A binder for this site on pimeloyl-ACP methyl ester carboxylesterase, from Pseudomonadota, has to cover exposed leucines, prolines and a phenylalanine while accommodating the arginines scattered among them. The problem is to bury the greasy patches without stranding a charge. All the structures and binding effects here are computed, and none is measured.

The target sequence: MAAPVTDPAVAPLIEHAALGDVTLGYVSRGQGPLVICLHGFPDTLDGFLPVLDALAAAGFRAVAPGMRGYLPSSRAISGRYRVEELAQDVVGLADALGADTFSIIGHDWGAVTAYAAANLAPQRVRRLVTAAVPHTAHFLRSPTLQQLRRSHYIFRFQLPGWAERRIPRDDFAWLRGLIRSWSPDWPYREADLARLLATMSDPARLKATIQYYRELPRGLASAQTRRLVFGTVAAPTRIIYGGRDGCIGSEMFPGQSAHFATPPDLCLIPDAGHFMQWEQPQRFAELAVEFLSR

The starting design, a 77-residue minibinder: MKKISAKLLDLIFDAVVAIQEAFEQYDDDDFDKEIFKEFDKFVDALESDDDDEDNLKEILRKLREIARKALERRRRR

Co-folded model of the target and the binder:
């Protein structure tokens, strides 16, 4: 076996796509139909490196960008982090890579982005695999009270300046605590967080990562944003979720079929938390590759 | 597990948007401190094992009122 993609002695090669408002830094593996892998908060493209290898071995061209604001990508020149811009970045990356059609794997904010991209360009998105987040409309319209409790951090992030001051304090103690609470069984190494902590150590980048949360509620005043967030997803979709996820509970996943043209294929990993691609990379990759190969 | 009521959901979105508008339009330290204090009460109420939506609604209404007062001060300028 070649060294795994998580070997800290071998940094992945970063390629760049200039999209105008942002330059996306990404890792690419393999040849074939394009699959774009989108990370979330608080995360980086590094959790997808084993998935890229599995996709390449299955005959795909697999690409994982940093989301706008996260290393190795730039911040937005416009200062905008709305769902529209997130979805446009995905389509723009596919354009820069010369792909007329493509599939998406999205985790957390990458899942929200995947649903929105499928609604922005339904003729371009072939299949979705999303992780840890149900359809965005289902999350926003149907939360349980327990889910409001889990989502306490989202409300804190709405206060200007709070996250920017709190997150870096005491060697990111609050953020590390959040990660542990979301994935109680993930024995992460410090190296697993290196790009994330580098991103969060830059105040302008830290602010950019929080703007995702701040721009969603106010963005819903726009009809275009509502169509991207609430629109029925036409692409066939598999949704992978964790039984130990402390960010979004497993009770949030049943009952969302009305948001899809074809009922989504729901896959529970009973002993995974929120960061399931980090915790169980082989199992996650197997589920993703199987669905995308259909 | 019990889904929250439509009324609580609507109030959450209304309060959040009002707070965001107030912070964009006006910088007033006294209202900022009042909002942060009342927001702490909201988070404390969420951490409670009590399924009391009425308490959450009352806190959110107060947050919305604080935000509206801040916007009114900008309008008078």
């Amino acid at each position: 076996m070649a060294a795994p993609v998580t070997d800290p002695a071998v940094a992945p090669l970063i390629e760049h796509a200039a999209l105008g408002d942002v330059t996306l830094g990404y890792v690419s593996r393999g040849q074939g139909p394009l699959v774009i892998c989108l990370h979330g908060f608080p995360d980086t493209l590094d959790g997808f490196l084993p998935v890229l290898d599995a996709l390449a071995a299955a005959g795909f061209r697999a690409v994982a960008p940093g989301m706008r604001g996260y290393l190795p990508s730039s911040r937005a020149i416009s200062g905008r982090y709305r769902v529209e811009e997130l979805a446009q970045d995905v389509v723009g990356l596919a354009d820069a890579l010369g792909a007329d059609t493509f599939s998406i794997i999205g985790h957390d904010w990458g899942a929200v982005t995947a649903y929105a991209a499928a609604n922005l360009a339904p003729q371009r998105v072939r299949r979705l695999v999303t992780a840890a987040v149900p359809h965005t409309a289902h999350f926003l319209r149907s939360p349980t009270l327990q889910q409001l409790r889990r989502s306490h951090y989202i409300f804190r992030f709405q206060l200007p300046g709070w996250a920017e001051r709190r997150i870096p304090r005491d060697d990111f103690a609050w953020l590390r605590g959040l990660i542990r609470s979301w994935s109680p069984d993930w024995p992460y190494r410090e190296a697993d967080l290196a790009r994330l902590l580098a991103t969060m150590s830059d105040p302008a980048r830290l602010k950019a990562t929080i703007q995702y949360y701040r721009e969603l509620p106010r963005g819903l005043a726009s009809a275009q944003t509502r169509r991207l967030v609430f629109g029925t997803v036409a692409a066939p979709t598999r949704i992978i979720y964790g039984g130990r996820d402390g960010c979004i509970g497993s009770e949030m996943f049943p009952g969302q079929s009305a948001h899809f043209a074809t009922p989504p294929d729901l896959c529970l990993i009973p002993d995974a938390g929120h960061f399931m691609q980090w915790e169980q990379p082989q199992r996650f990759a197997e589920l993703a590759v199987e669905f995308l190969s259909r | 597990m019990k889904k929250i009521s439509a009324k609580l959901l609507d109030l959450i979105f209304d309060a959040v948007v009002a707070i965001q508008e107030a912070f964009e339009q006006y910088d007033d330290d006294d209202f900022d401190k009042e909002i942060f204090k009342e927001f702490d009460k909201f988070v404390d109420a969420l951490e409670s094992d009590d399924d009391d939506e009425d308490n959450l609604k009352e806190i959110l209404r107060k947050l919305r009122e604080i935000a509206r007062k801040a916007l009114e001060r900008r309008r008078r300028r």

The binder meets the target through its N-terminal strand, its first two helices and the loop after helix 2. Below, residues numbered above 100 are the target's and the rest are the binder's. Each candidate is made from the working design, the best so far, and compared with it.

The first candidate combines I35F, F39L, F42Q and D51E. Ile35 grazes Leu159, Phe39 lies on Phe155 and Leu159, Phe42 on Phe155, and Asp51 on Leu145. The set is predicted to weaken binding greatly. Glu51 gains a salt bridge to Arg149, but Leu39 keeps only Leu159, and Phe35 and Gln42 hold no steady contact. Withdrawing helix 2 side chains from Phe155 is a plausible cause, though the binder also loses packing on Leu140 and Leu148.

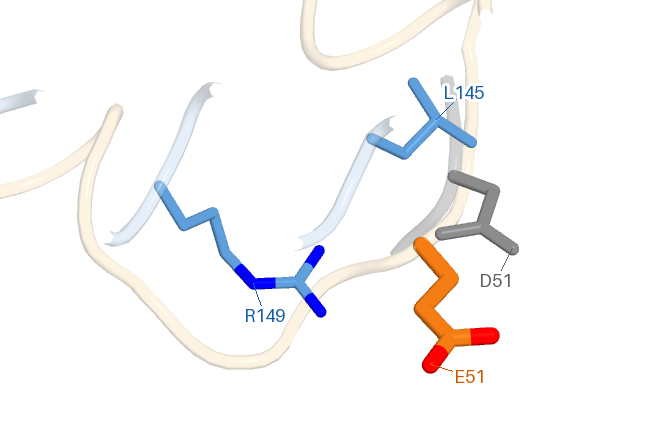
D51E beside target Leu145 and Arg149, with the old side chain gray, the new one orange and target residues blue. In every panel, a dashed line is a polar contact in that particular model; a bond that most other predictions lack is treated as absent in the text.

Next come I4V and F36R. Ile4 makes a backbone hydrogen bond to Pro143 and nestles against it, Leu145 and Leu148, while Phe36 rests on Leu159. This pair is predicted to strengthen binding and enters the working design. Val4 keeps the same contacts. Arg36 hydrogen-bonds to the Pro160 backbone despite the like charge of nearby Arg165, and Asp51 now pairs with Arg149. The added polar contacts may explain the gain, but neither mutation is tested alone.

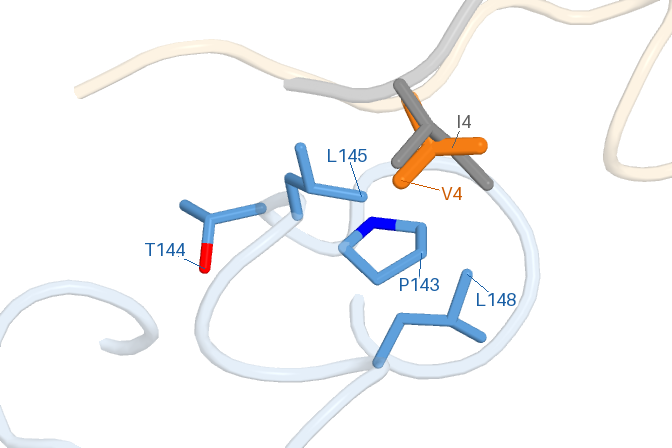
I4V with target Pro143, Thr144, Leu145 and Leu148.

L9N and D40N replace a leucine lying against Arg141 and Pro143 and an aspartate salt-bridged to Arg156. Binding is predicted to weaken sharply. Asn9 still touches Pro143 and finds the Leu140 backbone, but Asn40 has no steady partner, and the Asp51 bridge to Arg149 also goes. A new hydrogen bond probably cannot repay the lost ion pairs and hydrophobic surface.

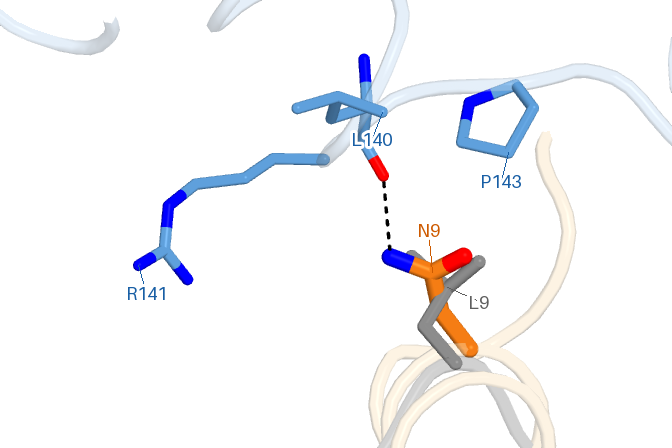
L9N with target Leu140, Arg141 and Pro143.

V4A, L9A and E24A shorten the valine among Pro143, Leu145 and Leu148, the leucine on Arg141 and Pro143, and the glutamate paired with Arg218. This candidate is predicted to weaken binding severely. Only the backbone hydrogen bond of residue 4 survives at these positions. Methyl groups seem too short to fill the space, and alanine cannot answer an arginine's charge.

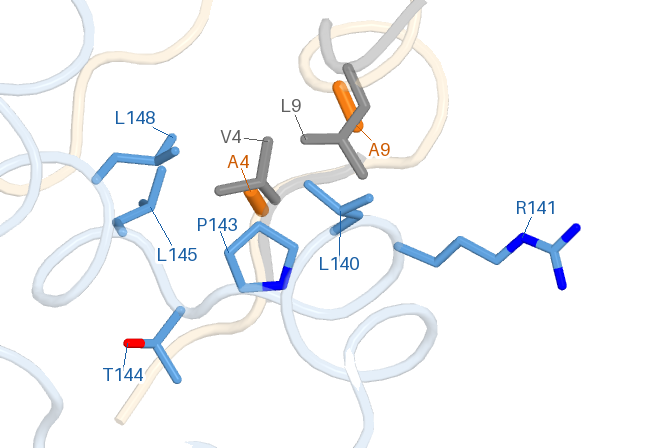
V4A and L9A with target Leu140, Arg141, Pro143, Leu145 and Leu148.

Another candidate carries K2L, K3I, R36F and L46Y. Lys2 bonds backbone to backbone with Leu145, Lys3 brushes Ser142 through Thr144, and Arg36 bonds to Pro160. Leu46 sits among Leu148, His152 and Phe155, its backbone bonded to Arg149. Together the mutations are predicted to weaken binding by a wide margin. Leu2 adds packing on Leu145, Ile3 stays marginal, and Phe36 trades the Pro160 bond for Leu159. Tyr46 keeps its neighbors and bonds to the Leu148 backbone. The ring may crowd this spot, but the contacts do not explain so large a loss.

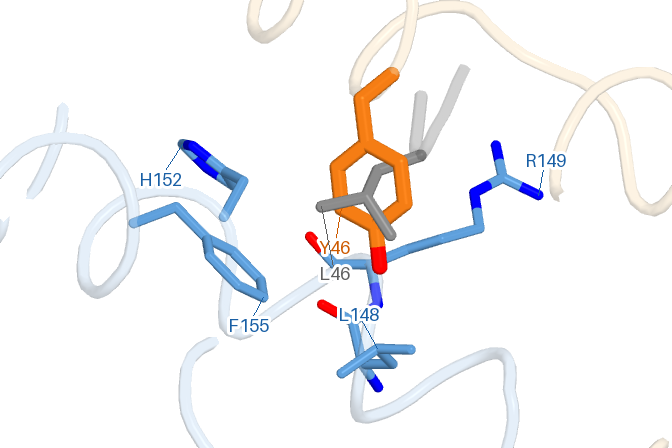
L46Y with target Leu148, Arg149, His152 and Phe155.

D10E, I12L, E21D and E47D are all conservative. Ile12 contacts Leu148 and Phe155, Glu21 and Glu47 just reach Arg218 and His152 respectively, and Asp10 has no steady partner. Predicted binding is essentially unchanged, and the working design stays. Leu12 keeps only Phe155, and none of the new acids engages the target. The lost contacts appear to be minor ones.

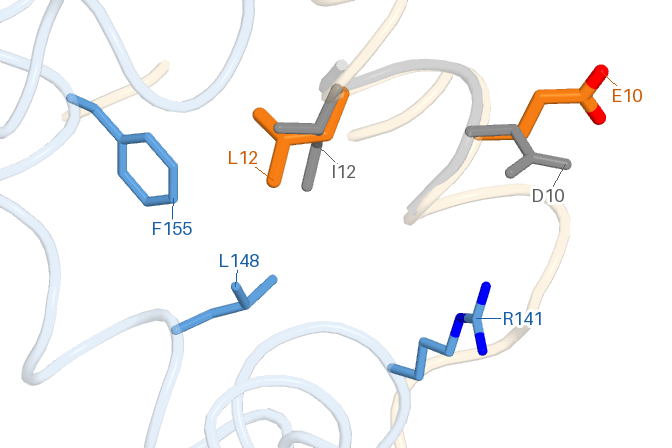
I12L and D10E with target Arg141, Leu148 and Phe155.

K2I, D49N and D51A alter the lysine backbone-bonded to Leu145, an aspartate skimming Arg149, and the aspartate that touches Leu145 and pairs with Arg149. They are predicted to leave binding about where it is. Ile2 keeps the bond, which needs no particular side chain. Ala51 gives up the salt bridge, but Asn49 hydrogen-bonds to Arg149 and Leu46 leans on it, perhaps compensating.

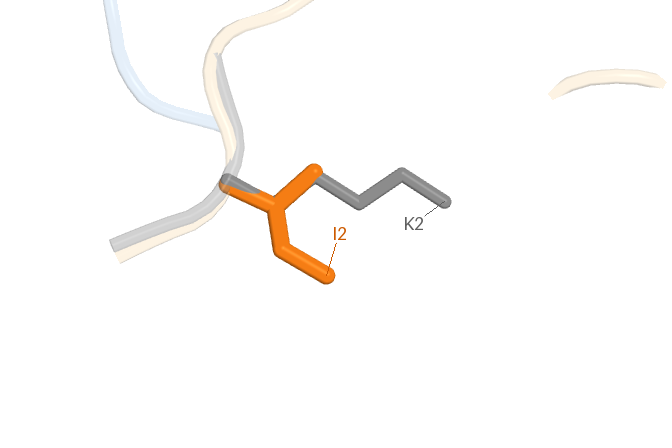
K2I, with no target residue close enough to be drawn.

In the candidate with V16R, E24A, I35L and D50Y, the old Val16 sits against Gln158 and Pro217, Glu24 pairs with Arg218, Ile35 grazes Leu159, and the Asp50 backbone bonds to Arg149. These mutations are predicted to weaken binding. Tyr50 keeps its bond, but Arg16 retains only Pro217, the salt bridge goes, and Leu35 loses touch. Val4, Ile12 and Val17 also shed packing, suggesting that a long cation in place of valine shifts helix 1.

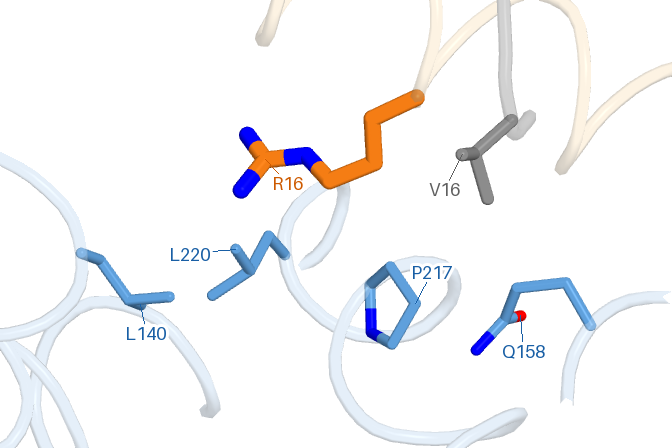
V16R with target Leu140, Gln158, Pro217 and Leu220.

V16I and E38I change that same valine on Gln158 and Pro217, plus a glutamate with no steady target contact. The prediction is for little change in binding. Ile16 keeps both partners and reaches Phe155, while Ile38 remains unengaged. There seems to be room for an extra methyl group at 16, but little reward.

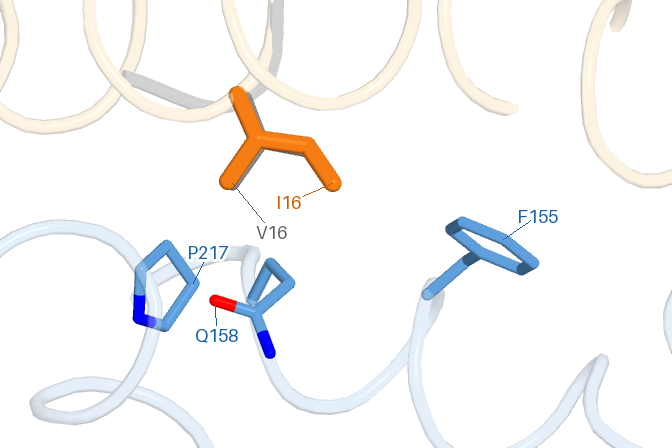
V16I with target Phe155, Gln158 and Pro217.

Then come L9I, E47M, D49E and D51S. Leu9 lies on Arg141 and Pro143, Glu47 and Asp49 only skim His152 and Arg149 respectively, and Asp51 holds Leu145 and Arg149. The combination is predicted to strengthen binding and becomes the working design. Met47 lies across Arg149 and His152, Leu46 gains Arg149, and Ser51 hydrogen-bonds to it. Ile9 keeps only Pro143, Glu49 stays peripheral, and the Lys2 backbone bond lapses. Nonpolar cover for the arginine's long stem may be the advantage, although no mutation is isolated.

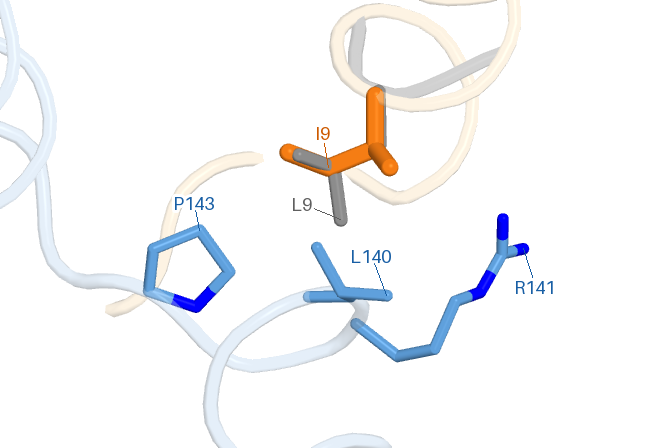
L9I with target Leu140, Arg141 and Pro143.

M1L and F42L replace the methionine spanning Thr144, Gln146 and Glu251 and the ring resting on Phe155. Binding is predicted to hold roughly steady. Leu1 loses Thr144, and Leu46 and Ser51 slip off Arg149, but Leu42 still packs against Phe155. Unlike the earlier glutamine, leucine preserves that contact, so position 42 apparently need not be aromatic.

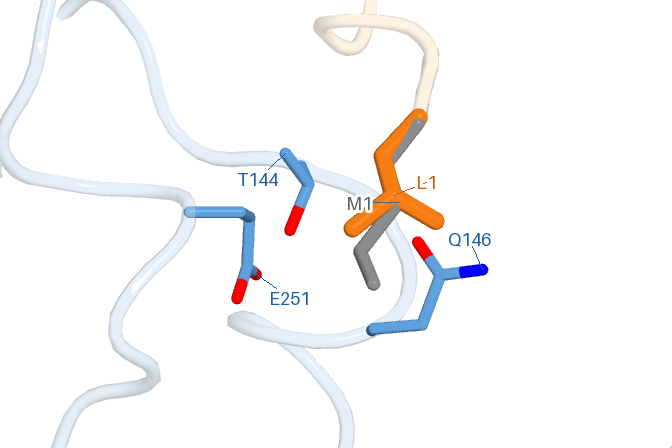
M1L with target Thr144, Gln146 and Glu251.

M1G and I35L remove that same methionine side chain and reshape the isoleucine at the edge of Leu159. This pairing is predicted to weaken binding. Gly1 only brushes Thr144, Leu35 has no steady contact, and Val43 comes off Arg156. Either the bare terminus or a resettled helix 2 could be responsible.

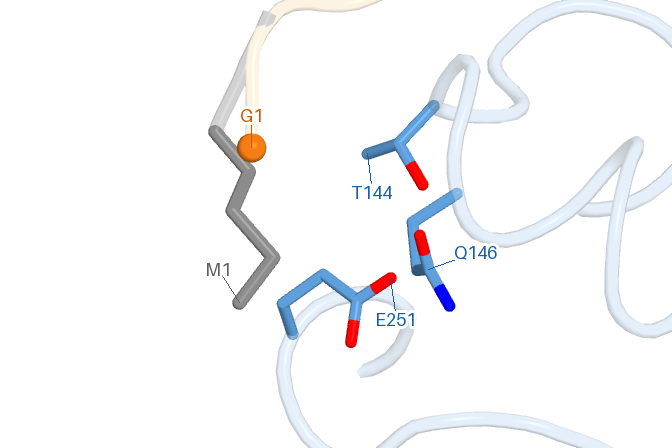
M1G with target Thr144, Gln146 and Glu251.

F23M and F42I exchange the rings lying on Pro160 and Phe155, respectively. These too are predicted to weaken binding. Met23 touches both Leu159 and Pro160, and Ile42 still meets Phe155, so the contacts give no clear explanation. Possibly a flat ring suits the proline better, or β-branching fits poorly at 42.

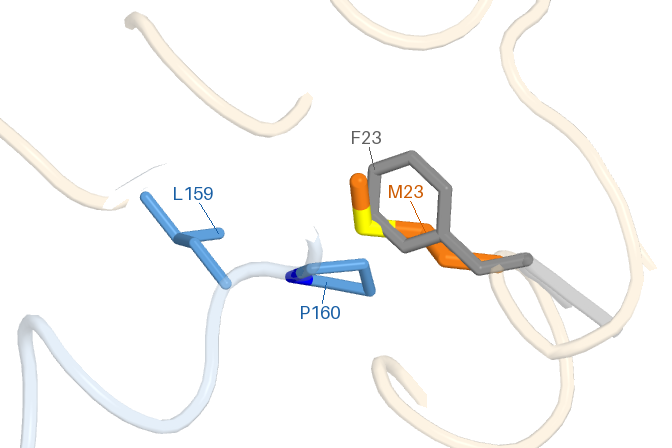
F23M with target Leu159 and Pro160.

I35V, F39I and R73E affect the isoleucine grazing Leu159, the phenylalanine on Phe155 and Leu159, and a helix 3 arginine with no steady target contact. They are predicted to strengthen binding, and all pass into the working design. Val35 still grazes Leu159, Ile39 keeps Leu159 alone, and Glu73 stays unengaged. Phe23 and Arg36 now close on Leu159, and the Lys2 backbone bond returns. Smaller side chains may let their neighbors settle, and added negative charge may suit this basic site. Phe155 evidently can do without residue 39, which points more toward F42Q in the first candidate.

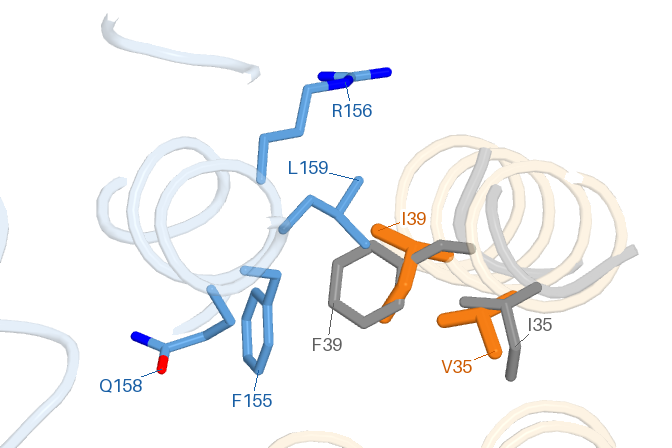
F39I and I35V with target Phe155, Arg156, Gln158 and Leu159.

M1G is now paired with E24D, changing the methionine on Thr144, Gln146 and Glu251 and the glutamate bridged to Arg218. No appreciable change in binding is predicted. Gly1 again hardly reaches Thr144, while Asp24 keeps the bridge. The methionine looks dispensable here, which casts suspicion on I35L in the earlier pairing, though the background differs.

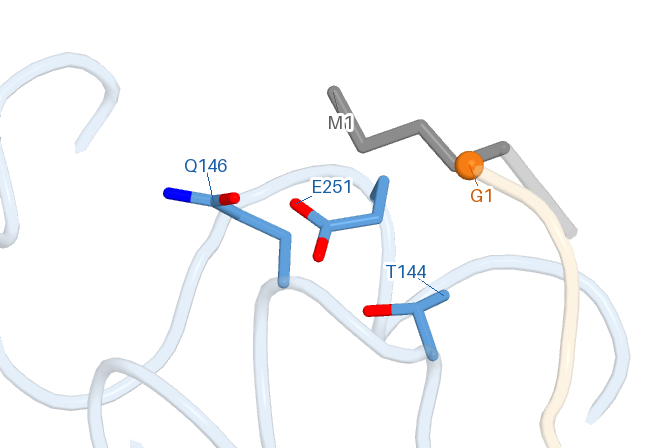
M1G with target Thr144, Gln146 and Glu251.

E24D, N55D and R74K alter Arg218's partner and two helix 3 residues without steady target contacts. Predicted binding again stays level. Asp24 pairs with Arg218, and Asp55 and Lys74 remain unengaged. The charge at 24 seems to matter more than its reach.

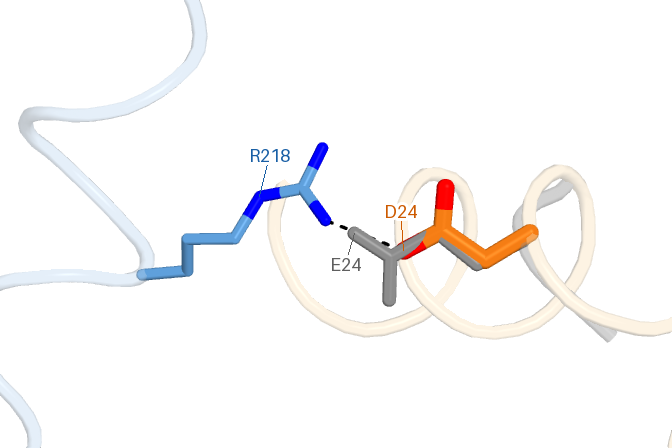
E24D with target Arg218.

I9F and E24W put aromatic rings in place of the isoleucine on Pro143 and the glutamate on Arg218. They are predicted to weaken binding drastically. Phe9 leaves Pro143 for Leu140 and Arg141, Phe13 loses Leu140, and Trp24 scarcely touches Arg218. The ring at 9 probably displaces its neighbor, compounding the loss of the salt bridge.

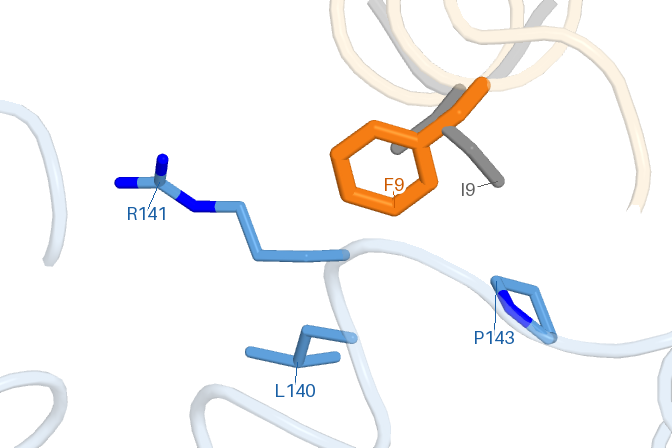
I9F with target Leu140, Arg141 and Pro143.

The best design overall carries I4V, L9I, I35V, F36R, F39I, E47M, D49E, D51S and R73E. It is predicted to bind far more strongly than the start, with a confidently modelled interface.

Its sequence: MKKVSAKLIDLIFDAVVAIQEAFEQYDDDDFDKEVRKEIDKFVDALMSEDSDEDNLKEILRKLREIARKALEERRRR

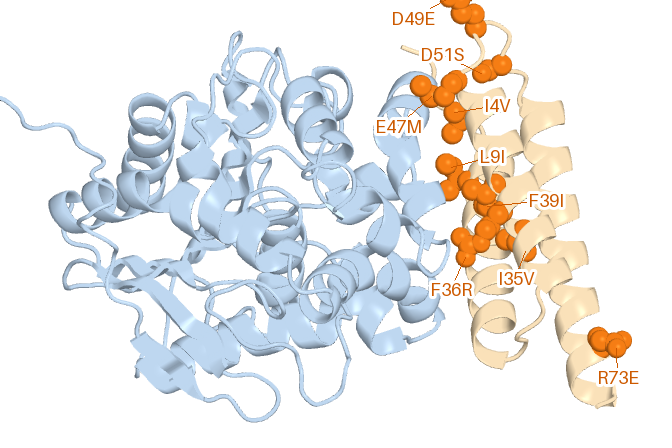
The whole final complex, with the target pale blue, the binder pale orange and side chains that differ from the start as orange spheres.

The predictions favor medium-sized hydrophobic side chains over the target's nonpolar patches: valine or isoleucine at 4 near Leu145, isoleucine or leucine at 9 on Pro143 and at 12 on Phe155, and valine or isoleucine at 16 on Pro217. Along helix 2 they favor isoleucine at 39 on Leu159, phenylalanine or leucine at 42 on Phe155, and leucine at 46 with methionine at 47 around Arg149. Phe23 covers Pro160, and Phe13 covers Leu140.

Around this core, the favored design has an acid at 24 for Arg218, Asp40 for Arg156, and Arg36 bonded to the Pro160 backbone. Gln20, never varied, hydrogen-bonds to Gln158 and the Arg214 backbone. Since the mutations all come in groups, the warnings are inferences. The predictions argue against alanine at 4, tiny, polar or aromatic residues at 9, arginine at 16, leucine at 35, glutamine at 42, tyrosine at 46, and removing the charge at 24 or 40.